# Nanobody variants against an ArsR/SmtB family regulator

Target, a metalloregulator ArsR/SmtB family transcription factor from Halieaceae: MDAHQVFSVLANETRLRCLNLVLRYDEICVCELVDTLGISQPTVSKALSALKQAGILADRRDARWTYYRKNPAMPEWIGAIVSSTLRHLRHLEPYRGDSDRFVPQMAMGGGGKCAV

Starting nanobody, numbered sequentially along the chain: QVKLEESGGGSVQAGGSLRLSCAASGHISSIYVMGWFRQVPGKEREGVARIKVSSGYTWYADSVRDRFTISQDNAKNTVYLQMNSLKLEDTAIYYCTLMELPEDIFGRTKSVWGQGTQVTVSS

The two are predicted to dock like this:
Amino acid sequence: MDAHQVFSVLANETRLRCLNLVLRYDEICVCELVDTLGISQPTVSKALSALKQAGILADRRDARWTYYRKNPAMPEWIGAIVSSTLRHLRHLEPYRGDSDRFVPQMAMGGGGKCAV
Amino acid sequence: QVKLEESGGGSVQAGGSLRLSCAASGHISSIYVMGWFRQVPGKEREGVARIKVSSGYTWYADSVRDRFTISQDNAKNTVYLQMNSLKLEDTAIYYCTLMELPEDIFGRTKSVWGQGTQVTVSS
Repeated sequence: MDAHQVFSVLANETRLRCLNLVLRYDEICVCELVDTLGISQPTVSKALSALKQAGILADRRDARWTYYRKNPAMPEWIGAIVSSTLRHLRHLEPYRGDSDRFVPQMAMGGGGKCAV
Repeated sequence: QVKLEESGGGSVQAGGSLRLSCAASGHISSIYVMGWFRQVPGKEREGVARIKVSSGYTWYADSVRDRFTISQDNAKNTVYLQMNSLKLEDTAIYYCTLMELPEDIFGRTKSVWGQGTQVTVSS
């Protein structure tokens, strides 16, 4: 994983909006992100996949639902960059508004609430 | 360390109303979500309603939207679930929940569950 690739992934508003919500919680369903961001599911899914490919997020499937969380194996230097960036972004739109509207559900096995 | 005190359950005829209350005590982070899950015996728990206490934004399950209202006390440690137009299918054990959200991406979400309150709707 090249440093240029990591910065390239972060240089995208949709990916930053997804990251701002996912990294603050244990695990988030894709449908919750779509509802909060008001962005089409294909666009959100592509953003999350790019963040996974960069080693920032990890995913899990539970029947027909996909969940994302921070990658426990994320390199420390990437974590430091992302943490510093998100600390600043939380005070700026659209990230502040995204966080305010996001009312996450506690993680529950089975019967997930994500309708695709 | 966080404790949840639940009240307000009971029995009511279909079409009636009940109000659940949940008070949180102890040290709580500045950002948290409170709400209710419910469980019918033999089925999985399902989310009912929740509120992000810092922002006031709410979420409702489709099955209860427009019939149930979640609200918060100005003291910010107590939430209420007003349940109107109750149906037989609303019969369940209702669990108050609190989820503390981390202030930094390296922190972890912490969750607390109440002991549960029976709600019974009869025809």

All structures and binding effects here come from computation, not from experiment.

## 1. Y57P+G107L

How does the starting design respond to Y57P+G107L?

It ranks far lower, with no reliable binding pose. Y57 in CDR2 originally rests against target D100 and R101, while G107 in CDR3 has no consistent partner. Proline removes the aromatic ring and both mutations restrict the backbone, so either could be responsible.

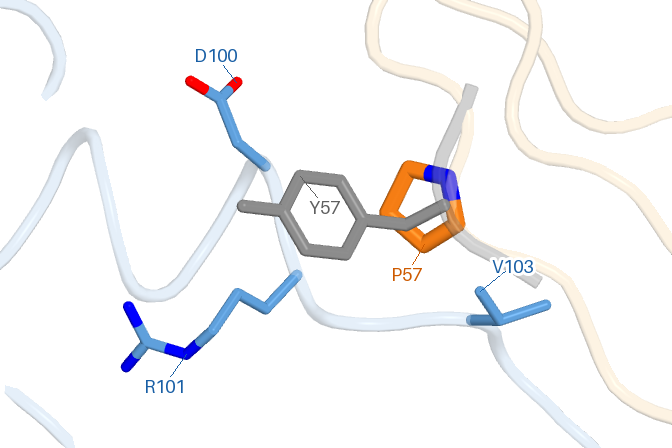
Y57P beside target D100, R101 and V103, with the old side chain gray, the new one orange and target residues blue. In every panel, a dashed line is a polar contact in that particular model; the text follows the consensus of the predictions, so the two can differ.

## 2. I105V+F106Y+R108I

What do the CDR3 mutations I105V+F106Y+R108I do to the starting design?

The modelled interaction gets weaker. The shorter V105 keeps target L23 and S83 but loses V82. Y106 gives up target S83 while hydrogen-bonding to the A80 backbone, and I108 loses arginine's faint contact with target D26. The new polar bond may not repay the lost packing.

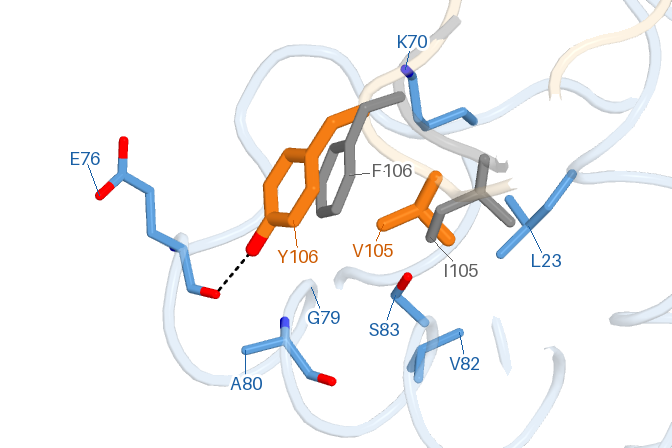
I105V and F106Y near target L23, G79, A80, V82 and S83.

## 3. I51V+K52R+T109E

Where does I51V+K52R+T109E rank against the starting design?

Far lower, and it cannot be placed with confidence. Binder I51 and T109 only graze the target, but K52 in CDR2 hydrogen-bonds to target Y25 and the backbone of S99 and F102. Arginine keeps the charge, yet its broader tip may not fit there.

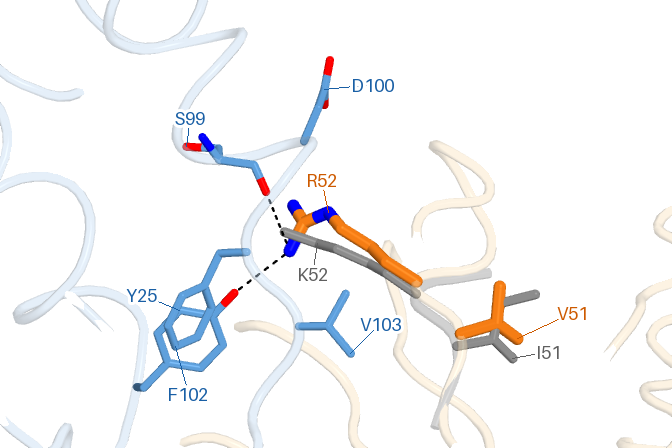
K52R and I51V with target Y25, S99, F102 and V103.

## 4. V33A+Y57R+D104S

What follows from making V33A+Y57R+D104S in the starting design?

The predicted effect is strongly negative, leaving no dependable pose. V33 in CDR1 normally touches target P104, and D104 in CDR3 forms a hydrogen bond with target S83 and a salt bridge with R87. Both side chains shrink, while a positive charge replaces the binder's Y57 ring beside target R101.

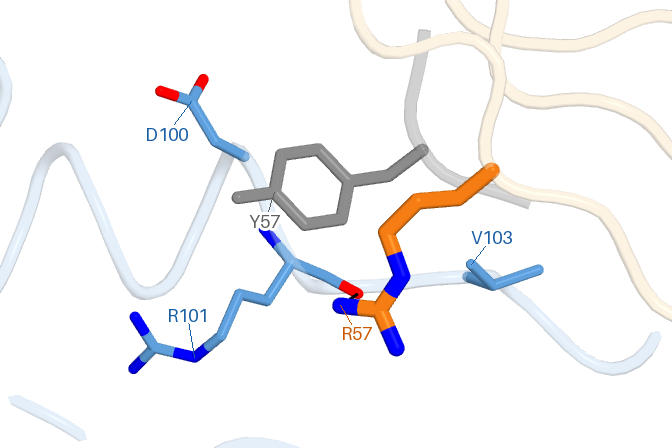
Y57R alongside target D100, R101 and V103.

## 5. I105F+G107D+S111Q

How does I105F+G107D+S111Q compare with the starting design?

It ranks much lower, and its position on the target is uncertain. Binder I105 originally nestles against target L23, V82 and S83, where a rigid ring may be awkward. Glutamine also enlarges a residue beside target M106, and aspartate replaces a flexible glycine, so the cause is unresolved.

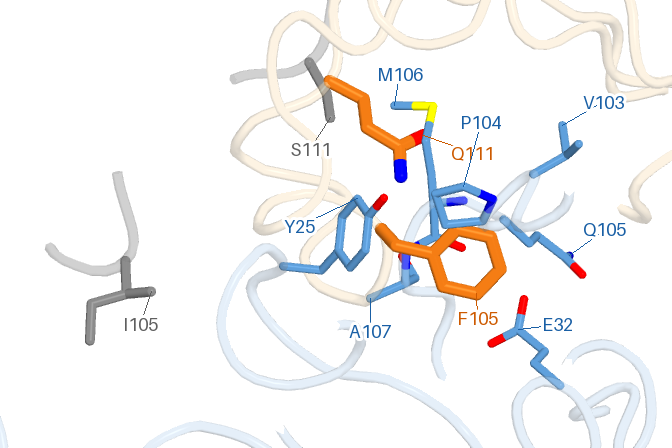
I105F and S111Q, overlaid on the earlier design's pose, with target Y25, P104, Q105 and M106.

## 6. K52F+T109W+S111G

What happens when the starting design takes K52F+T109W+S111G?

The modelled interaction weakens sharply, and no convincing pose emerges. Phenylalanine cannot make the hydrogen bonds of binder K52. In CDR3, tryptophan adds bulk near target R24, Y25 and D26, and glycine removes the side chain that met target M106.

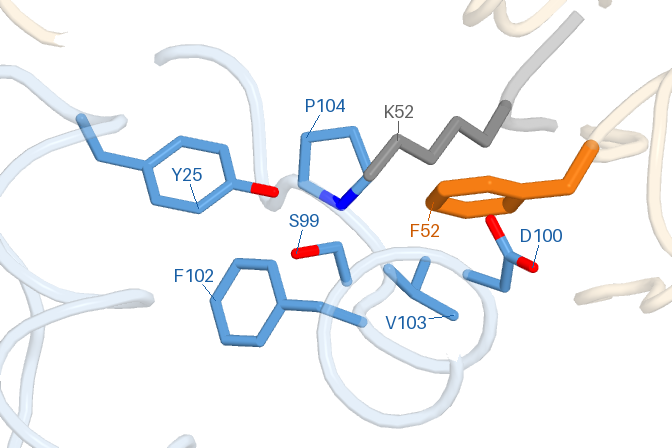
K52F near target Y25, S99 and F102.

## 7. R50W+S111T

How does R50W+S111T fare against the starting design?

It ranks lower, without a trustworthy pose. R50 in CDR2 originally pairs with target E32 and hydrogen-bonds to the backbone of V103 and P104. Tryptophan lacks its charge and flexible reach, a plausible cost, although binder S111 beside target M106 changes too.

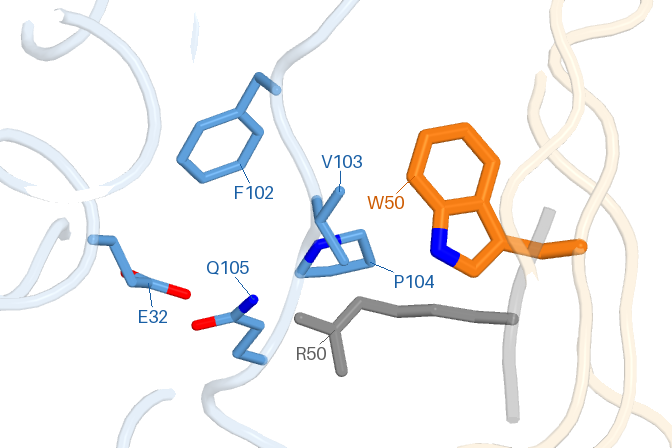
R50W with target E32, V103, P104 and Q105.

## 8. I31D+L101V+E103D+F106L

What is the effect of I31D+L101V+E103D+F106L on the starting design?

The modelled interaction gets stronger, making this the best design so far. In CDR3, D103 adds a salt bridge to its backbone hydrogen bond with target R90. V101 meets target R24 as well as Y25, and L106 keeps phenylalanine's contacts with target G79 and S83. D31 in CDR1 brushes target R24. Acids plausibly suit this arginine-rich surface, though no mutation can be credited alone.

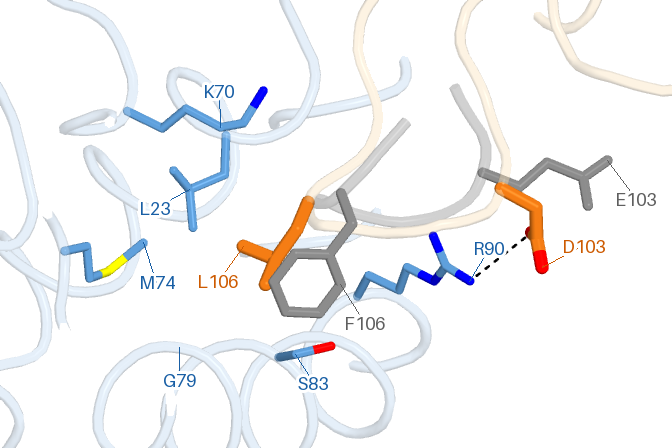
F106L and E103D near target G79, S83 and R90.

## 9. T109V+S111D

What does T109V+S111D do to the best design so far?

The predicted effect is positive, and both CDR3 mutations carry forward. V109 extends threonine's contact with target Y25 to D26, which it also hydrogen-bonds through the backbone. D111 reaches target M108, whereas serine had by now lost its partner. These gains apparently outweigh losing the salt bridge between binder D103 and target R90.

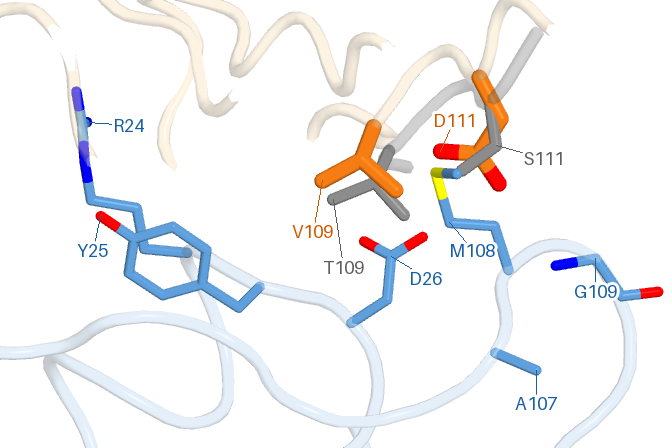
T109V and S111D with target Y25, D26 and M108.

## 10. S54R+W59M+G107E

Where does S54R+W59M+G107E rank against the best design so far?

About level, so it is not kept. The pose shifts, and M59 in CDR2 lies along target V103 through M106, giving up tryptophan's contact with A115 and hydrogen bond to Q105. Binder R54 approaches the like-charged target R96, and E107 loses glycine's light contacts. Gains and costs may cancel.

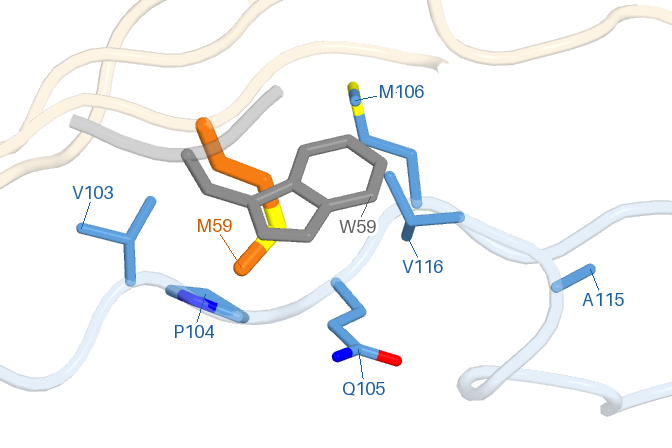
W59M beside target V103, P104, Q105, M106 and A115.

## 11. Y32H+S54R+W59M

How does the best design so far respond to Y32H+S54R+W59M?

The modelled interaction gets much stronger, and this becomes the best design so far. Flexible M59 again follows target V103 through M106, while binder D31 gains a salt bridge with target R96 and a backbone hydrogen bond with Y25. Neither H32 nor R54 holds a lasting contact. The difference from variant 10 lies in adding Y32H, keeping G107, or both, and their own contacts do not explain it.

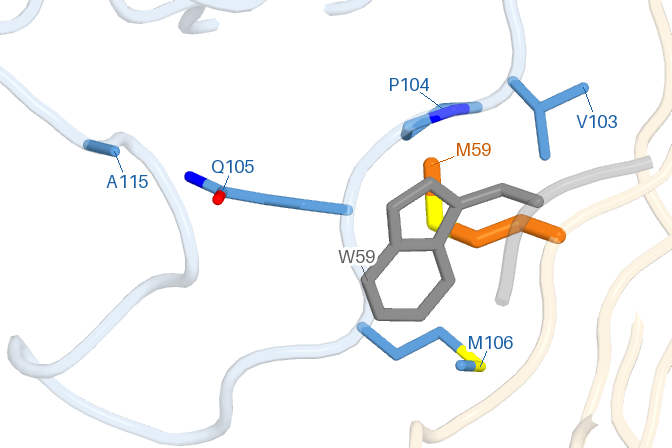
W59M with target V103, P104, Q105 and M106.

## 12. K52W+Y57T

What comes of adding K52W+Y57T to the best design so far?

Its rank falls steeply, with no credible pose. Tryptophan is unlikely to reproduce lysine's hydrogen bonds to target Y25, S99 and F102, and threonine offers less surface to target D100 and R101. Every variant replacing either binder residue has ranked far lower.

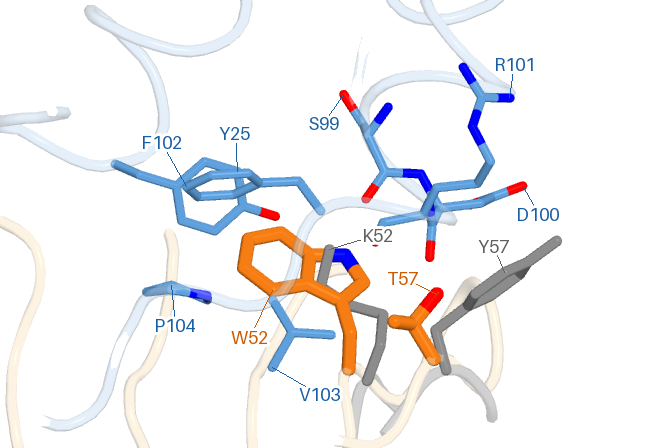
K52W and Y57T, overlaid on the earlier design's pose, near target Y25, S99, D100, R101 and F102.

## 13. D31I+Y57R+M59W

How does D31I+Y57R+M59W affect the best design so far?

The predicted effect is heavily negative, and the pose becomes unreliable. Isoleucine cannot keep binder D31's salt bridges with target R24 and R96, and tryptophan displaces the methionine lining V103 through M106. Both restore starting residues that allowed a pose, which casts suspicion on Y57R beside target R101.

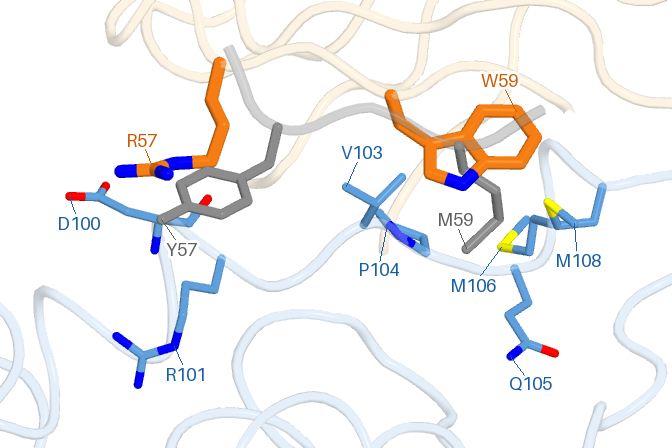
M59W and Y57R with target D100, R101, V103 and M106.

## 14. D31G+R50Y+S55A+G107E

How does D31G+R50Y+S55A+G107E compare with the best design so far?

It ranks far lower, in a shifted pose. Binder G31 loses the salt bridges, and A55 loses serine's hydrogen bond to the target D100 backbone. Y50 trades arginine's bonds with the target P104 and Q105 backbone for contacts at A107 and M108. Binder E107 only skims target D26. The loss of several polar anchors probably adds up.

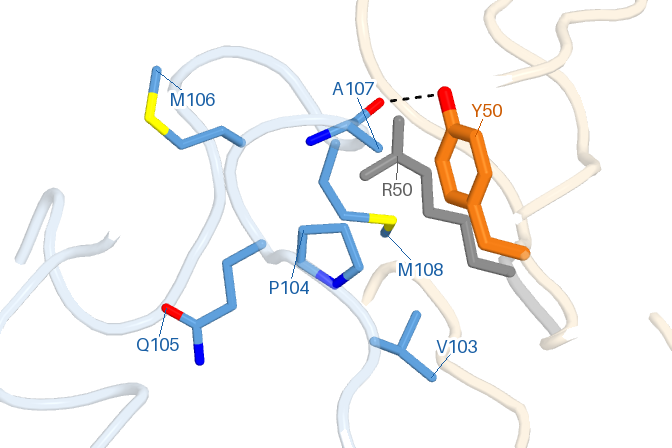
R50Y near target P104, Q105, A107 and M108.

## 15. R50F+T58A+R108Y

What does R50F+T58A+R108Y change for the best design so far?

The modelled interaction gets much weaker. F50 meets target A107 and M108 without arginine's hydrogen bonds, and binder F37 and M59 both lose target M106. Binder Y108 forfeits a salt bridge with target D26, while A58 drops a marginal contact with V103. Greasy contacts seem a poor substitute for these polar ones.

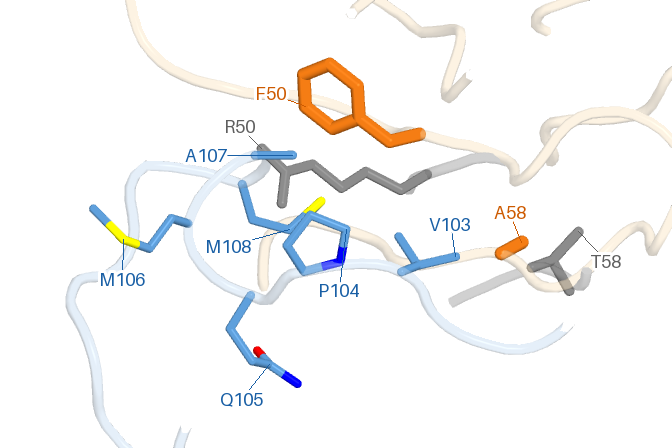
R50F and T58A with target V103, M106, A107 and M108.

## 16. S30R+S55I

Where does S30R+S55I stand against the best design so far?

It ranks much lower. R30 in CDR1 gains a salt bridge with target D100 but sits against the positive R96, and binder D31 now lies near the negative D100. I55 still touches target D100 but, like alanine, cannot supply serine's hydrogen bond. Repulsion and the missing bond may both contribute.

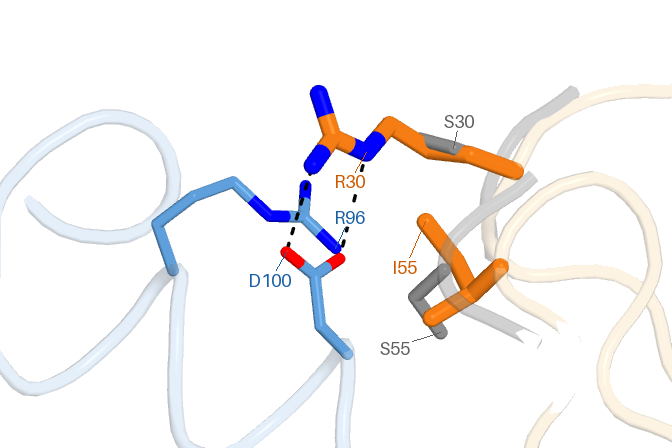
S30R and S55I beside target R96 and D100.

## What this target wants from a binder

The best design overall is variant 11, which carries I31D+Y32H+S54R+W59M+L101V+E103D+F106L+T109V+S111D, ranks far above the start and has a confidently predicted interface.

Its sequence: QVKLEESGGGSVQAGGSLRLSCAASGHISSDHVMGWFRQVPGKEREGVARIKVRSGYTMYADSVRDRFTISQDNAKNTVYLQMNSLKLEDTAIYYCTLMEVPDDILGRVKDVWGQGTQVTVSS

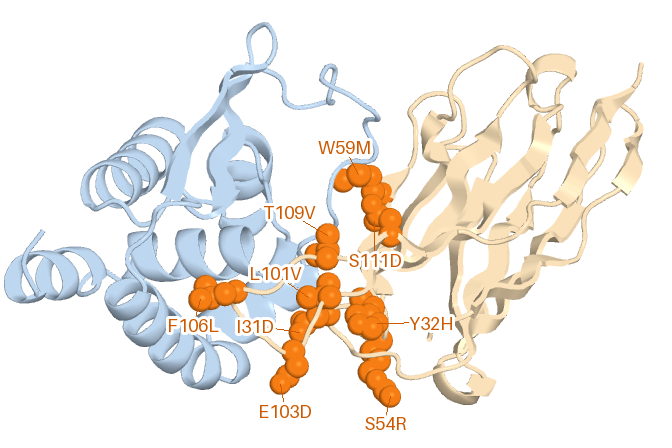
The final complex, with the target pale blue, the binder pale orange and side chains that differ from the start as orange spheres.

Since mutations always came in groups, preferences at single positions are inferences. Along target S99 through M106, the predictions favor hydrogen-bond donors that reach the backbone: binder R50, K52 and S55. Around them, the binder's aromatic Y57 covers target D100 and R101, while hydrophobic V33, F37, M59 and M99 line the V103 to M106 stretch.

Elsewhere they favor complementary charges, with binder D31 facing target R24 and R96, D103 facing target R90, and R108 facing target D26. Aliphatic CDR3 residues complete the interface: V101 and V109 around target Y25, and I105 and L106 against the helical surface that includes target S83.

The predictions disfavor aromatics at binder position 50, the tested replacements of K52, Y57 and I105, loss of the S55 hydroxyl, and added positive charge close to target R96 or R101.